Student: The target is an antitoxin VbhA domain-containing protein from the Pseudomonas aeruginosa group, and the binder is a nanobody.

Target sequence: MTPTTETRAMERINRIATANSERDADHHESEAMGYMAALRDEGLLPECEHVRLMNALRAERMAWRKPA

Starting design: QVQLVESGGGLVQPGGSLRLSCAASGFTISFPAMNWVRQPPGKGLEWVSGISLFGRYKTYADSVEGRFTIIRDNDKKMVYLQMTSLKTEDTAVYYCAKDGYIIEPDKWIPLNLRSEGQGTQVTVSS

Co-folded model of the target and the binder:
Amino acid sequence: MTPTTETRAMERINRIATANSERDADHHESEAMGYMAALRDEGLLPECEHVRLMNALRAERMAWRKPA
Amino acid sequence: QVQLVESGGGLVQPGGSLRLSCAASGFTISFPAMNWVRQPPGKGLEWVSGISLFGRYKTYADSVEGRFTIIRDNDKKMVYLQMTSLKTEDTAVYYCAKDGYIIEPDKWIPLNLRSEGQGTQVTVSS
Repeated sequence: MTPTTETRAMERINRIATANSERDADHHESEAMGYMAALRDEGLLPECEHVRLMNALRAERMAWRKPA
Repeated sequence: QVQLVESGGGLVQPGGSLRLSCAASGFTISFPAMNWVRQPPGKGLEWVSGISLFGRYKTYADSVEGRFTIIRDNDKKMVYLQMTSLKTEDTAVYYCAKDGYIIEPDKWIPLNLRSEGQGTQVTVSS
């Protein structure tokens, strides 16, 4: 996986933190998952990196807290 | 390829504080989730704390929660363990370790309790 592709994947995972509602957080999560699926379909995401990015995605979704 | 160097250990009295550092190098893609593990004298490795890629998800072993804080600086590829209210039971060699699995909100499963570095000795004694 290239540095540019990695940066883009991390940016999509990081967007979860910007969500203003649970629905927005779910949408950002789904978009990040879709991006990683596309990278896998194109052969751009090795399995070990996929596992690492999915764990990062899961962590960001679990860390998200609704703004006051 | 990946290298982890621990530092900041020392001898302190009970109730004291220390900050451990872990310098990481050799990552070419992303700096992964990170953990602290420790090995008390004559015992096996035990997990202490974990932190997610962006630092927003942190978990701690029950024995250290409220006393230890894990922190990361991705720009510098550093992970820290701020230890306060130290007890004699905290005496151990401390290691940082890469990667970990998150299964449920309150459950962090280290991928492997492998240590690659020399560790840093923390001794808490009167």

How does this design sit?

Tutor: All structures and binding effects here are computed, not measured. Numbering runs sequentially along each chain, without an antibody scheme. The binder lies against helices, with I29 and S30 at target E6, L53 and F54 at target M10, and R56 at target N14 and E60. Its K98 and D99 face target R52, Y101 meets target N55, and Y57, I102 and P105 gather around target M62. We compare each variant with the reference, the best design so far.

Student: With the binder mutation D99W, does it still hold the target as well?

Tutor: No, it is predicted to hold far less well. D99 forms a salt bridge with target R52, whereas the variant has no reliable placement. Tryptophan removes the charge and may be too bulky here.

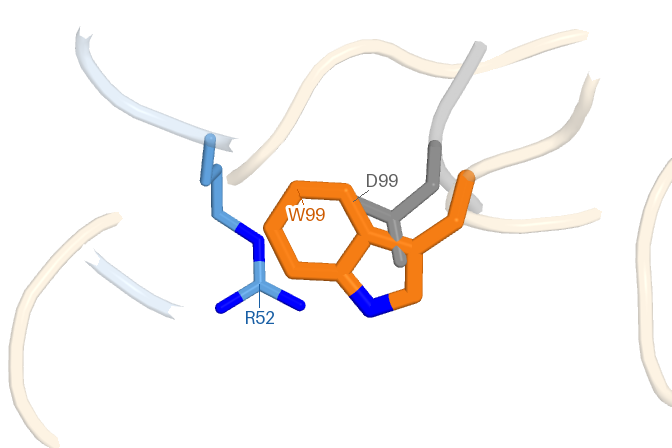
D99W laid onto the earlier pose near target R52, with the old side chain gray, the new one orange and the target blue. In every panel, a dashed line is a polar contact in that particular model; the discussion ignores those that don't recur across predictions.

Student: Does F54S lose or gain affinity?

Tutor: It loses a great deal of predicted affinity. F54 rests against target M10, I13, N14 and E60, and with serine no convincing complex emerges. Serine probably cannot cover that surface.

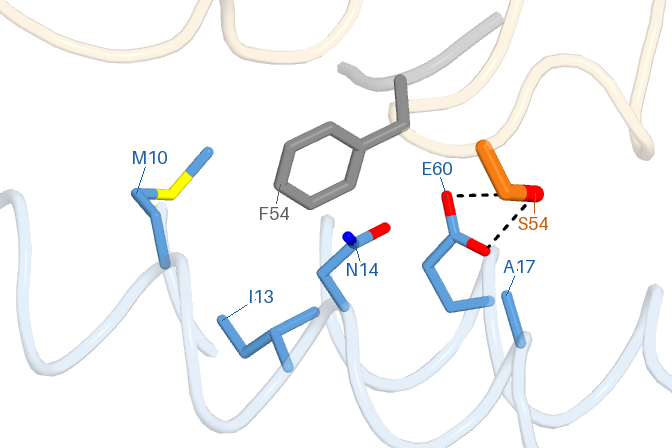
F54S with target M10, I13, N14, A17 and E60.

Student: Can I102L out-bind the reference?

Tutor: No, the predictions roughly tie, so I102 stays. Leucine keeps isoleucine's contacts with target A59 and M62, adding packing against R58 and a backbone hydrogen bond to N55. Extra contacts need not mean an advantage.

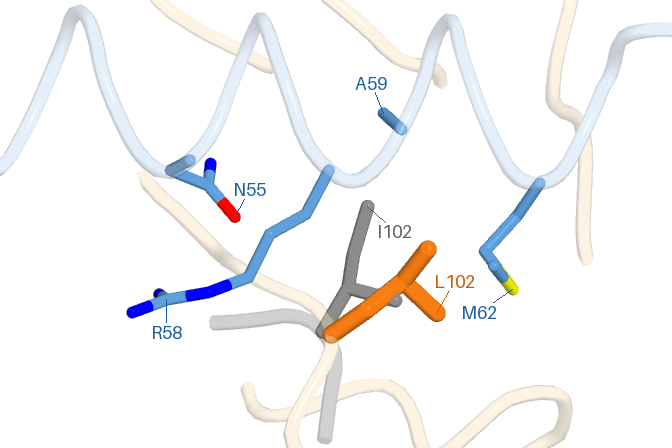
I102L with target N55, R58, A59 and M62.

Student: Does R56Y hold on as well as the reference?

Tutor: No, its expected hold is far weaker. R56 hydrogen-bonds to target N14, touches A17 and forms a salt bridge with E60. The variant's position is uncertain, but neutral tyrosine cannot supply that charge pairing, a plausible reason for the loss.

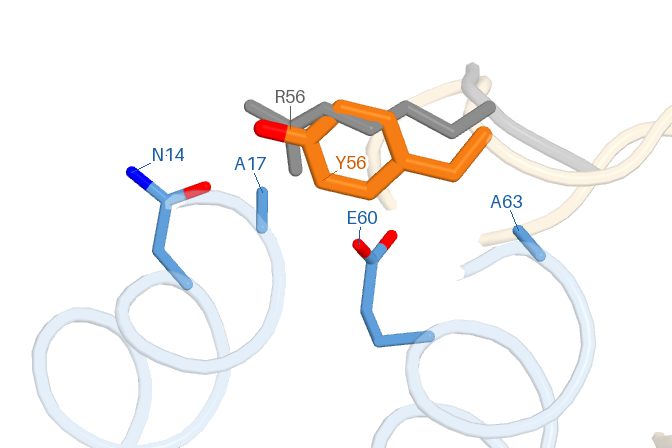
R56Y laid onto the earlier pose, with target N14, A17, E60 and A63.

Student: Is F54N a loss or a gain?

Tutor: A large predicted loss. The ring's packing around target M10 and I13 gives way to an unsettled pose. A small, polar amide seems a poor partner for those greasy side chains.

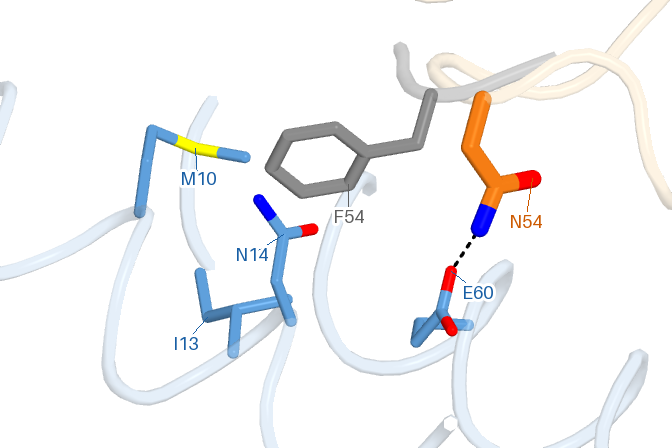
F54N with target M10, I13, N14 and E60.

Student: Can F54H beat the reference?

Tutor: No, it is computed to fall far short, with no dependable fit. Histidine keeps a ring, but perhaps one too small and polar to replace phenylalanine against target M10 and I13.

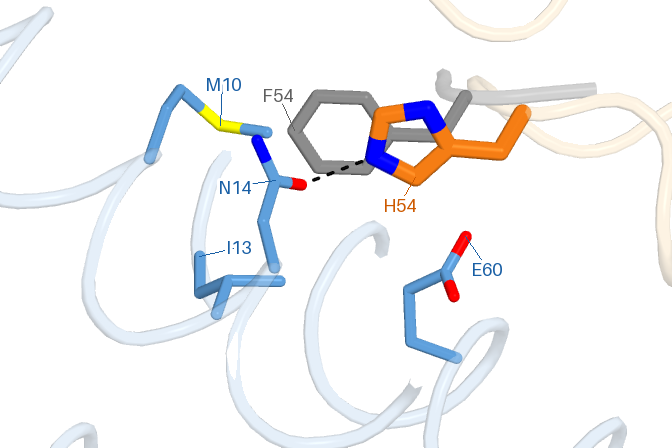
F54H with target M10, I13, N14 and E60.

Student: Does P32Y hold the target as well?

Tutor: Yes, and even better by prediction, so it becomes the reference. P32 has no stable contact, while Y32 lies against target R52, and binder F31 gains a backbone hydrogen bond to that arginine. Binder K98's like charge no longer sits close to it, although D99's salt bridge also goes, as does F54's contact with target E60. An aromatic face suits arginine's flat end, and removing proline may also free the loop.

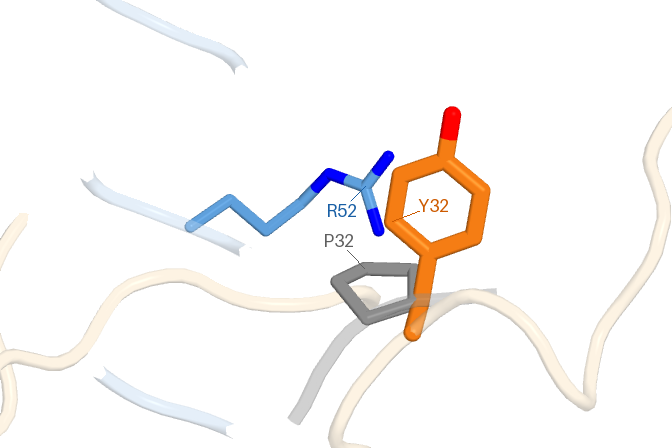
P32Y with target R52.

Student: Does Y101F gain or lose affinity?

Tutor: Neither, as modelled, so Y101 stays. The backbone hydrogen bond to target N55 survives, packing on that residue drops away, and binder F54 again touches target E60. The hydroxyl appears dispensable in this setting.

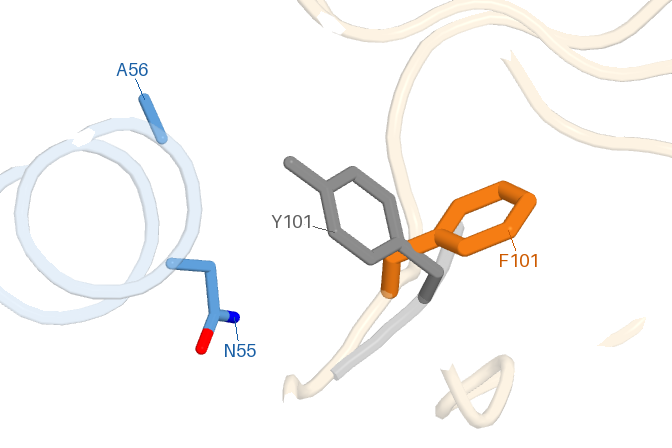
Y101F with target N55 and A56.

Student: Can S52V/I102S out-bind the reference?

Tutor: No, its predicted binding falls far short. In the reference, binder S52 grazes target A59 and E60, and I102 now only brushes target N55. The variant cannot be placed reliably. Such light contacts hardly explain the loss, and neither mutation can be blamed alone.

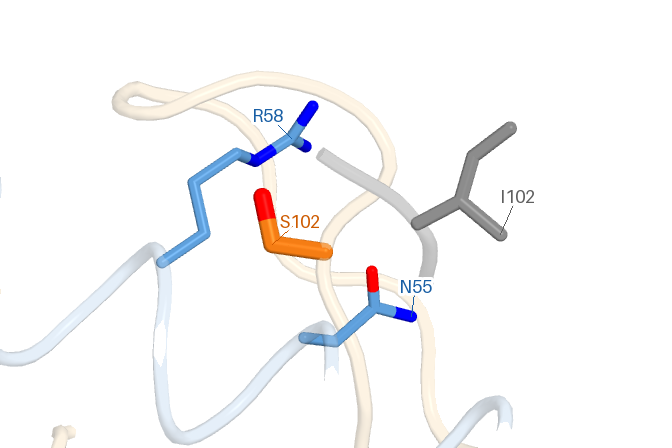
I102S with target N55 and R58.

Student: With Y32 present, does F54S hold on as well as the reference?

Tutor: No, its modelled hold is far weaker. F54 now sits against target M10 and N14, and serine again yields no clear pose. Y32 apparently cannot compensate for the missing ring.

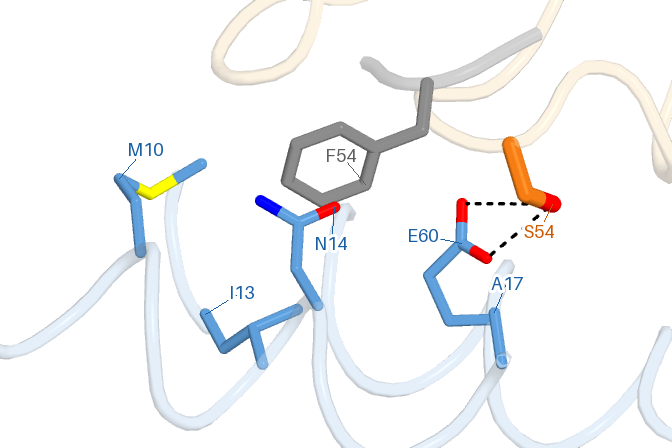
F54S with target M10, I13, N14, A17 and E60.

Student: And does F54H lose or gain on this reference?

Tutor: It loses heavily in computed affinity. No trustworthy arrangement replaces phenylalanine's packing on target M10 and N14, again suggesting that a polar ring is unsuitable.

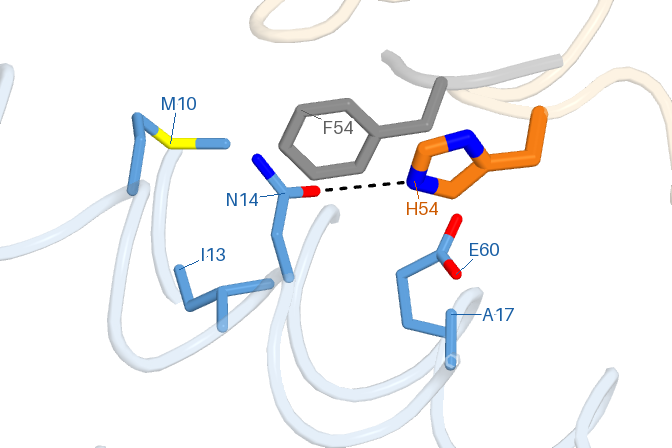
F54H with target M10, I13, N14, A17 and E60.

Student: Can F54V bind more tightly than the reference?

Tutor: No, it is expected to fall far short, and its placement is unresolved. Valine is hydrophobic but short and branched, so it probably lacks phenylalanine's reach toward target M10 and N14.

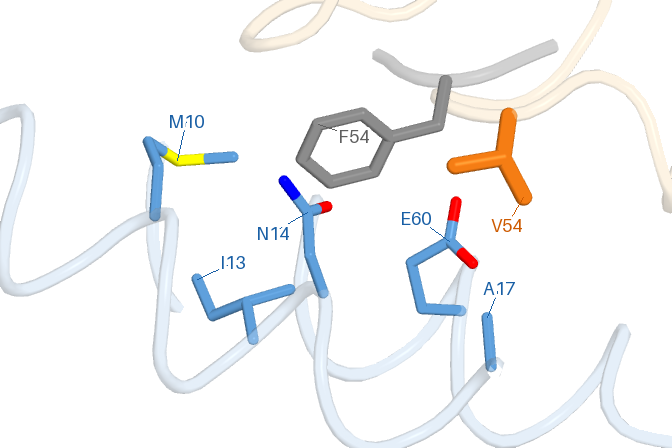
F54V with target M10, I13, N14, A17 and E60.

Student: Does F54Y keep the same hold?

Tutor: No, it is predicted to hold far less well, with no credible pose. Tyrosine only adds a hydroxyl, so the site by target M10 and N14 may lack room or a partner for that group.

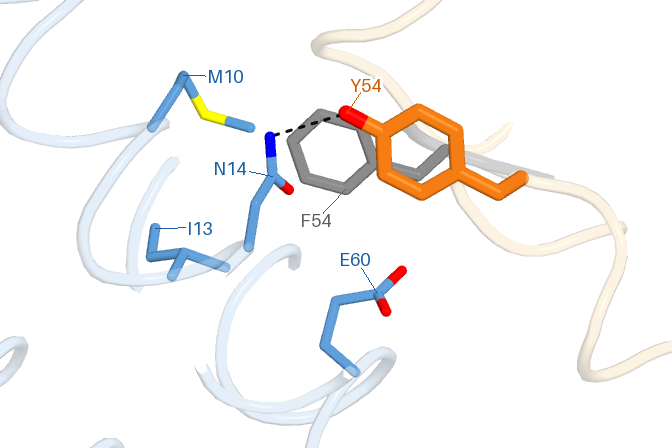
F54Y with target M10, I13, N14 and E60.

Student: Does I29F/I102N lose or gain affinity?

Tutor: It gains predicted affinity, and both mutations join the reference. Neither I29 nor F29 makes a lasting contact here. Where I102 skims target N55, N102 packs against it and forms a hydrogen bond, and binder I103 gains packing there too. Pairing two amides is a plausible benefit, but neither mutation's contribution is isolated.

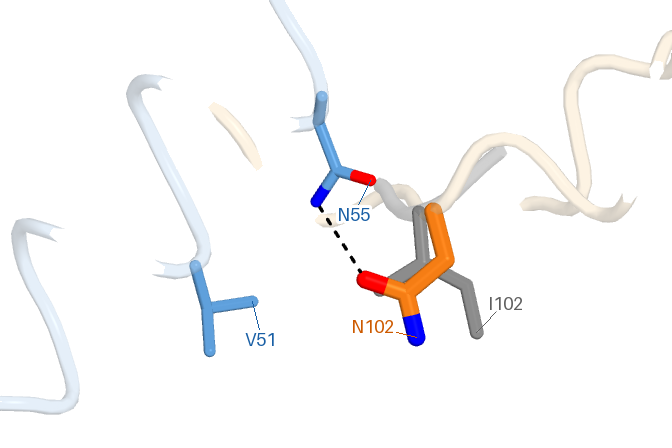
I102N with target V51 and N55.

Student: Can P105G out-bind that reference?

Tutor: Yes, the prediction is that it can, and G105 is carried forward. P105 has no persistent contact by this stage, and glycine only grazes target R58. Contacts explain little, though a more flexible loop may settle more easily.

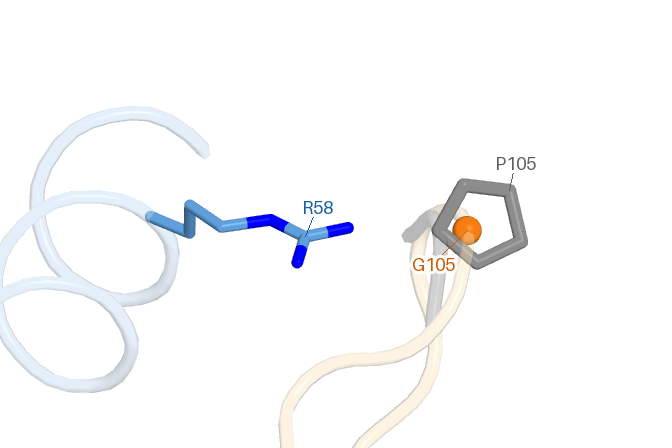
P105G with target R58.

Student: Does W108E still hold the target as well?

Tutor: No, its computed hold is far weaker. W108 just brushes target A59, and E108 has no regular partner. Binder E104 gains contact with target M62, but Y101, N102 and I103 lose their hydrogen bonds to target N55. Tryptophan may therefore support the loop's shape.

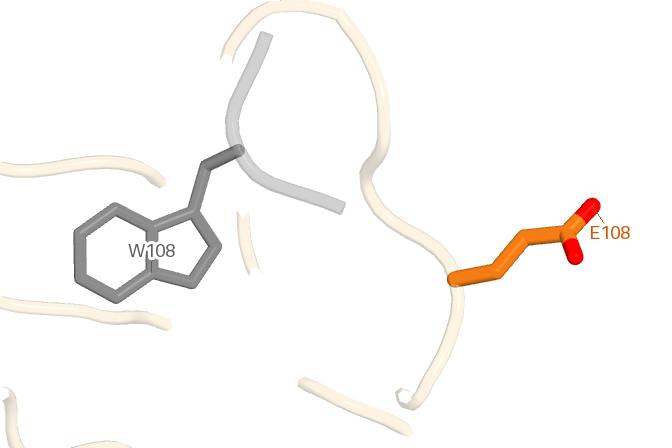
W108E with the old binder laid onto the new pose and no target residue near enough to draw.

Student: Is Y101F a gain or a loss on the current reference?

Tutor: A loss of predicted affinity, unlike the earlier tie. Both residues pack against target N55 and keep the backbone hydrogen bond, so contacts do not explain it. A mutation's effect can depend on the surrounding sequence.

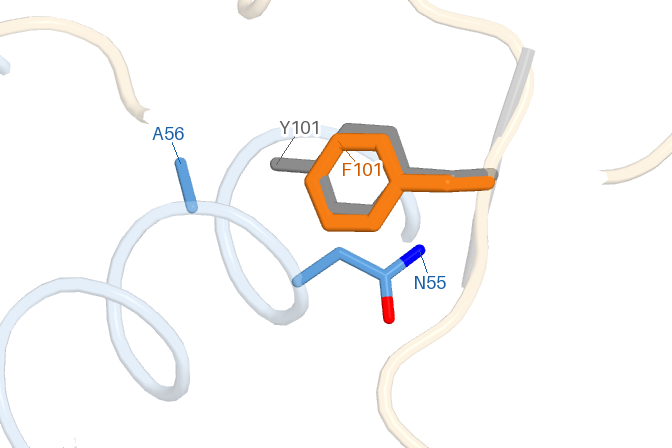
Y101F with target N55 and A56.

Student: Can S52L out-bind the reference?

Tutor: No, it is modelled to fall far short. Binder S52 scarcely reaches target A59, while leucine presses against it and the pose shifts. Binder T28, F31 and F54 gain contacts with target E6, L53 and E60, respectively. However, Y57 leaves target M62, and Y101 and I103 lose their backbone hydrogen bonds to target N55. The added bulk probably displaces the binder.

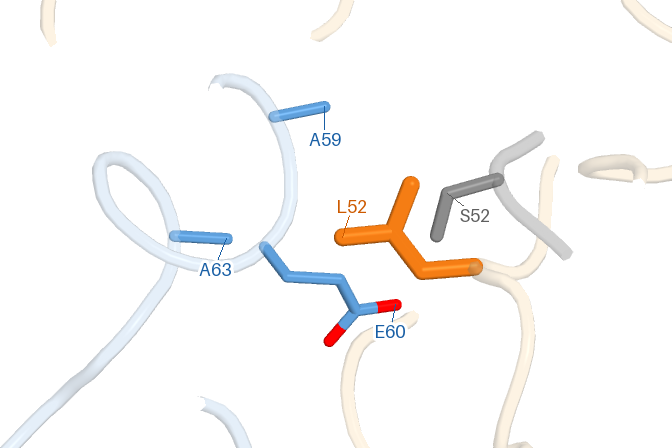
S52L with target A59, E60 and A63.

Student: Which design is best overall?

Tutor: The I29F/P32Y/I102N/P105G variant, which has a confidently modelled interface and is predicted to bind far better than the start.

Its sequence: QVQLVESGGGLVQPGGSLRLSCAASGFTFSFYAMNWVRQPPGKGLEWVSGISLFGRYKTYADSVEGRFTIIRDNDKKMVYLQMTSLKTEDTAVYYCAKDGYNIEGDKWIPLNLRSEGQGTQVTVSS

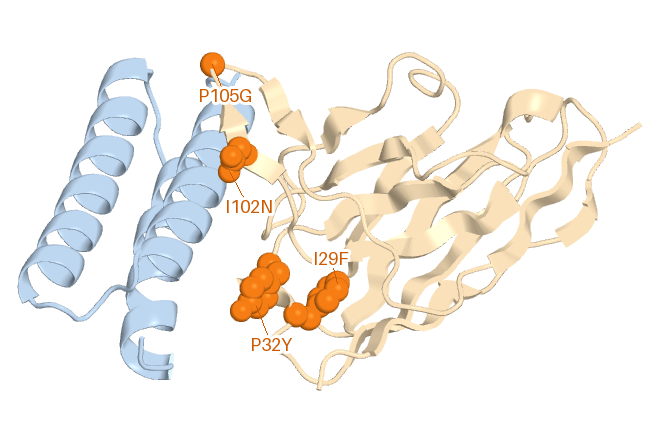
The whole final complex, with the target pale blue, the binder pale orange and side chains that differ from the start as orange spheres.

Student: What does this target want from a binder?

Tutor: The predictions favor phenylalanine at binder position 54, against target M10, I13 and N14, and arginine at 56, pairing with target N14 and E60. Hydrophobic packing accompanies them, with binder F31 and L53 on target M10, and Y57 and I103 on target A59 and M62, although no variant changes those positions.

They also favor tyrosine at binder position 32 against target R52, and a loop whose Y101, N102 and I103 hydrogen-bond to target N55, with glycine at 105 and tryptophan at 108. On the binder, they argue against enlarging S52, putting tryptophan at 99, trading R56 for tyrosine or W108 for glutamate, and replacing F54, even with another aromatic residue.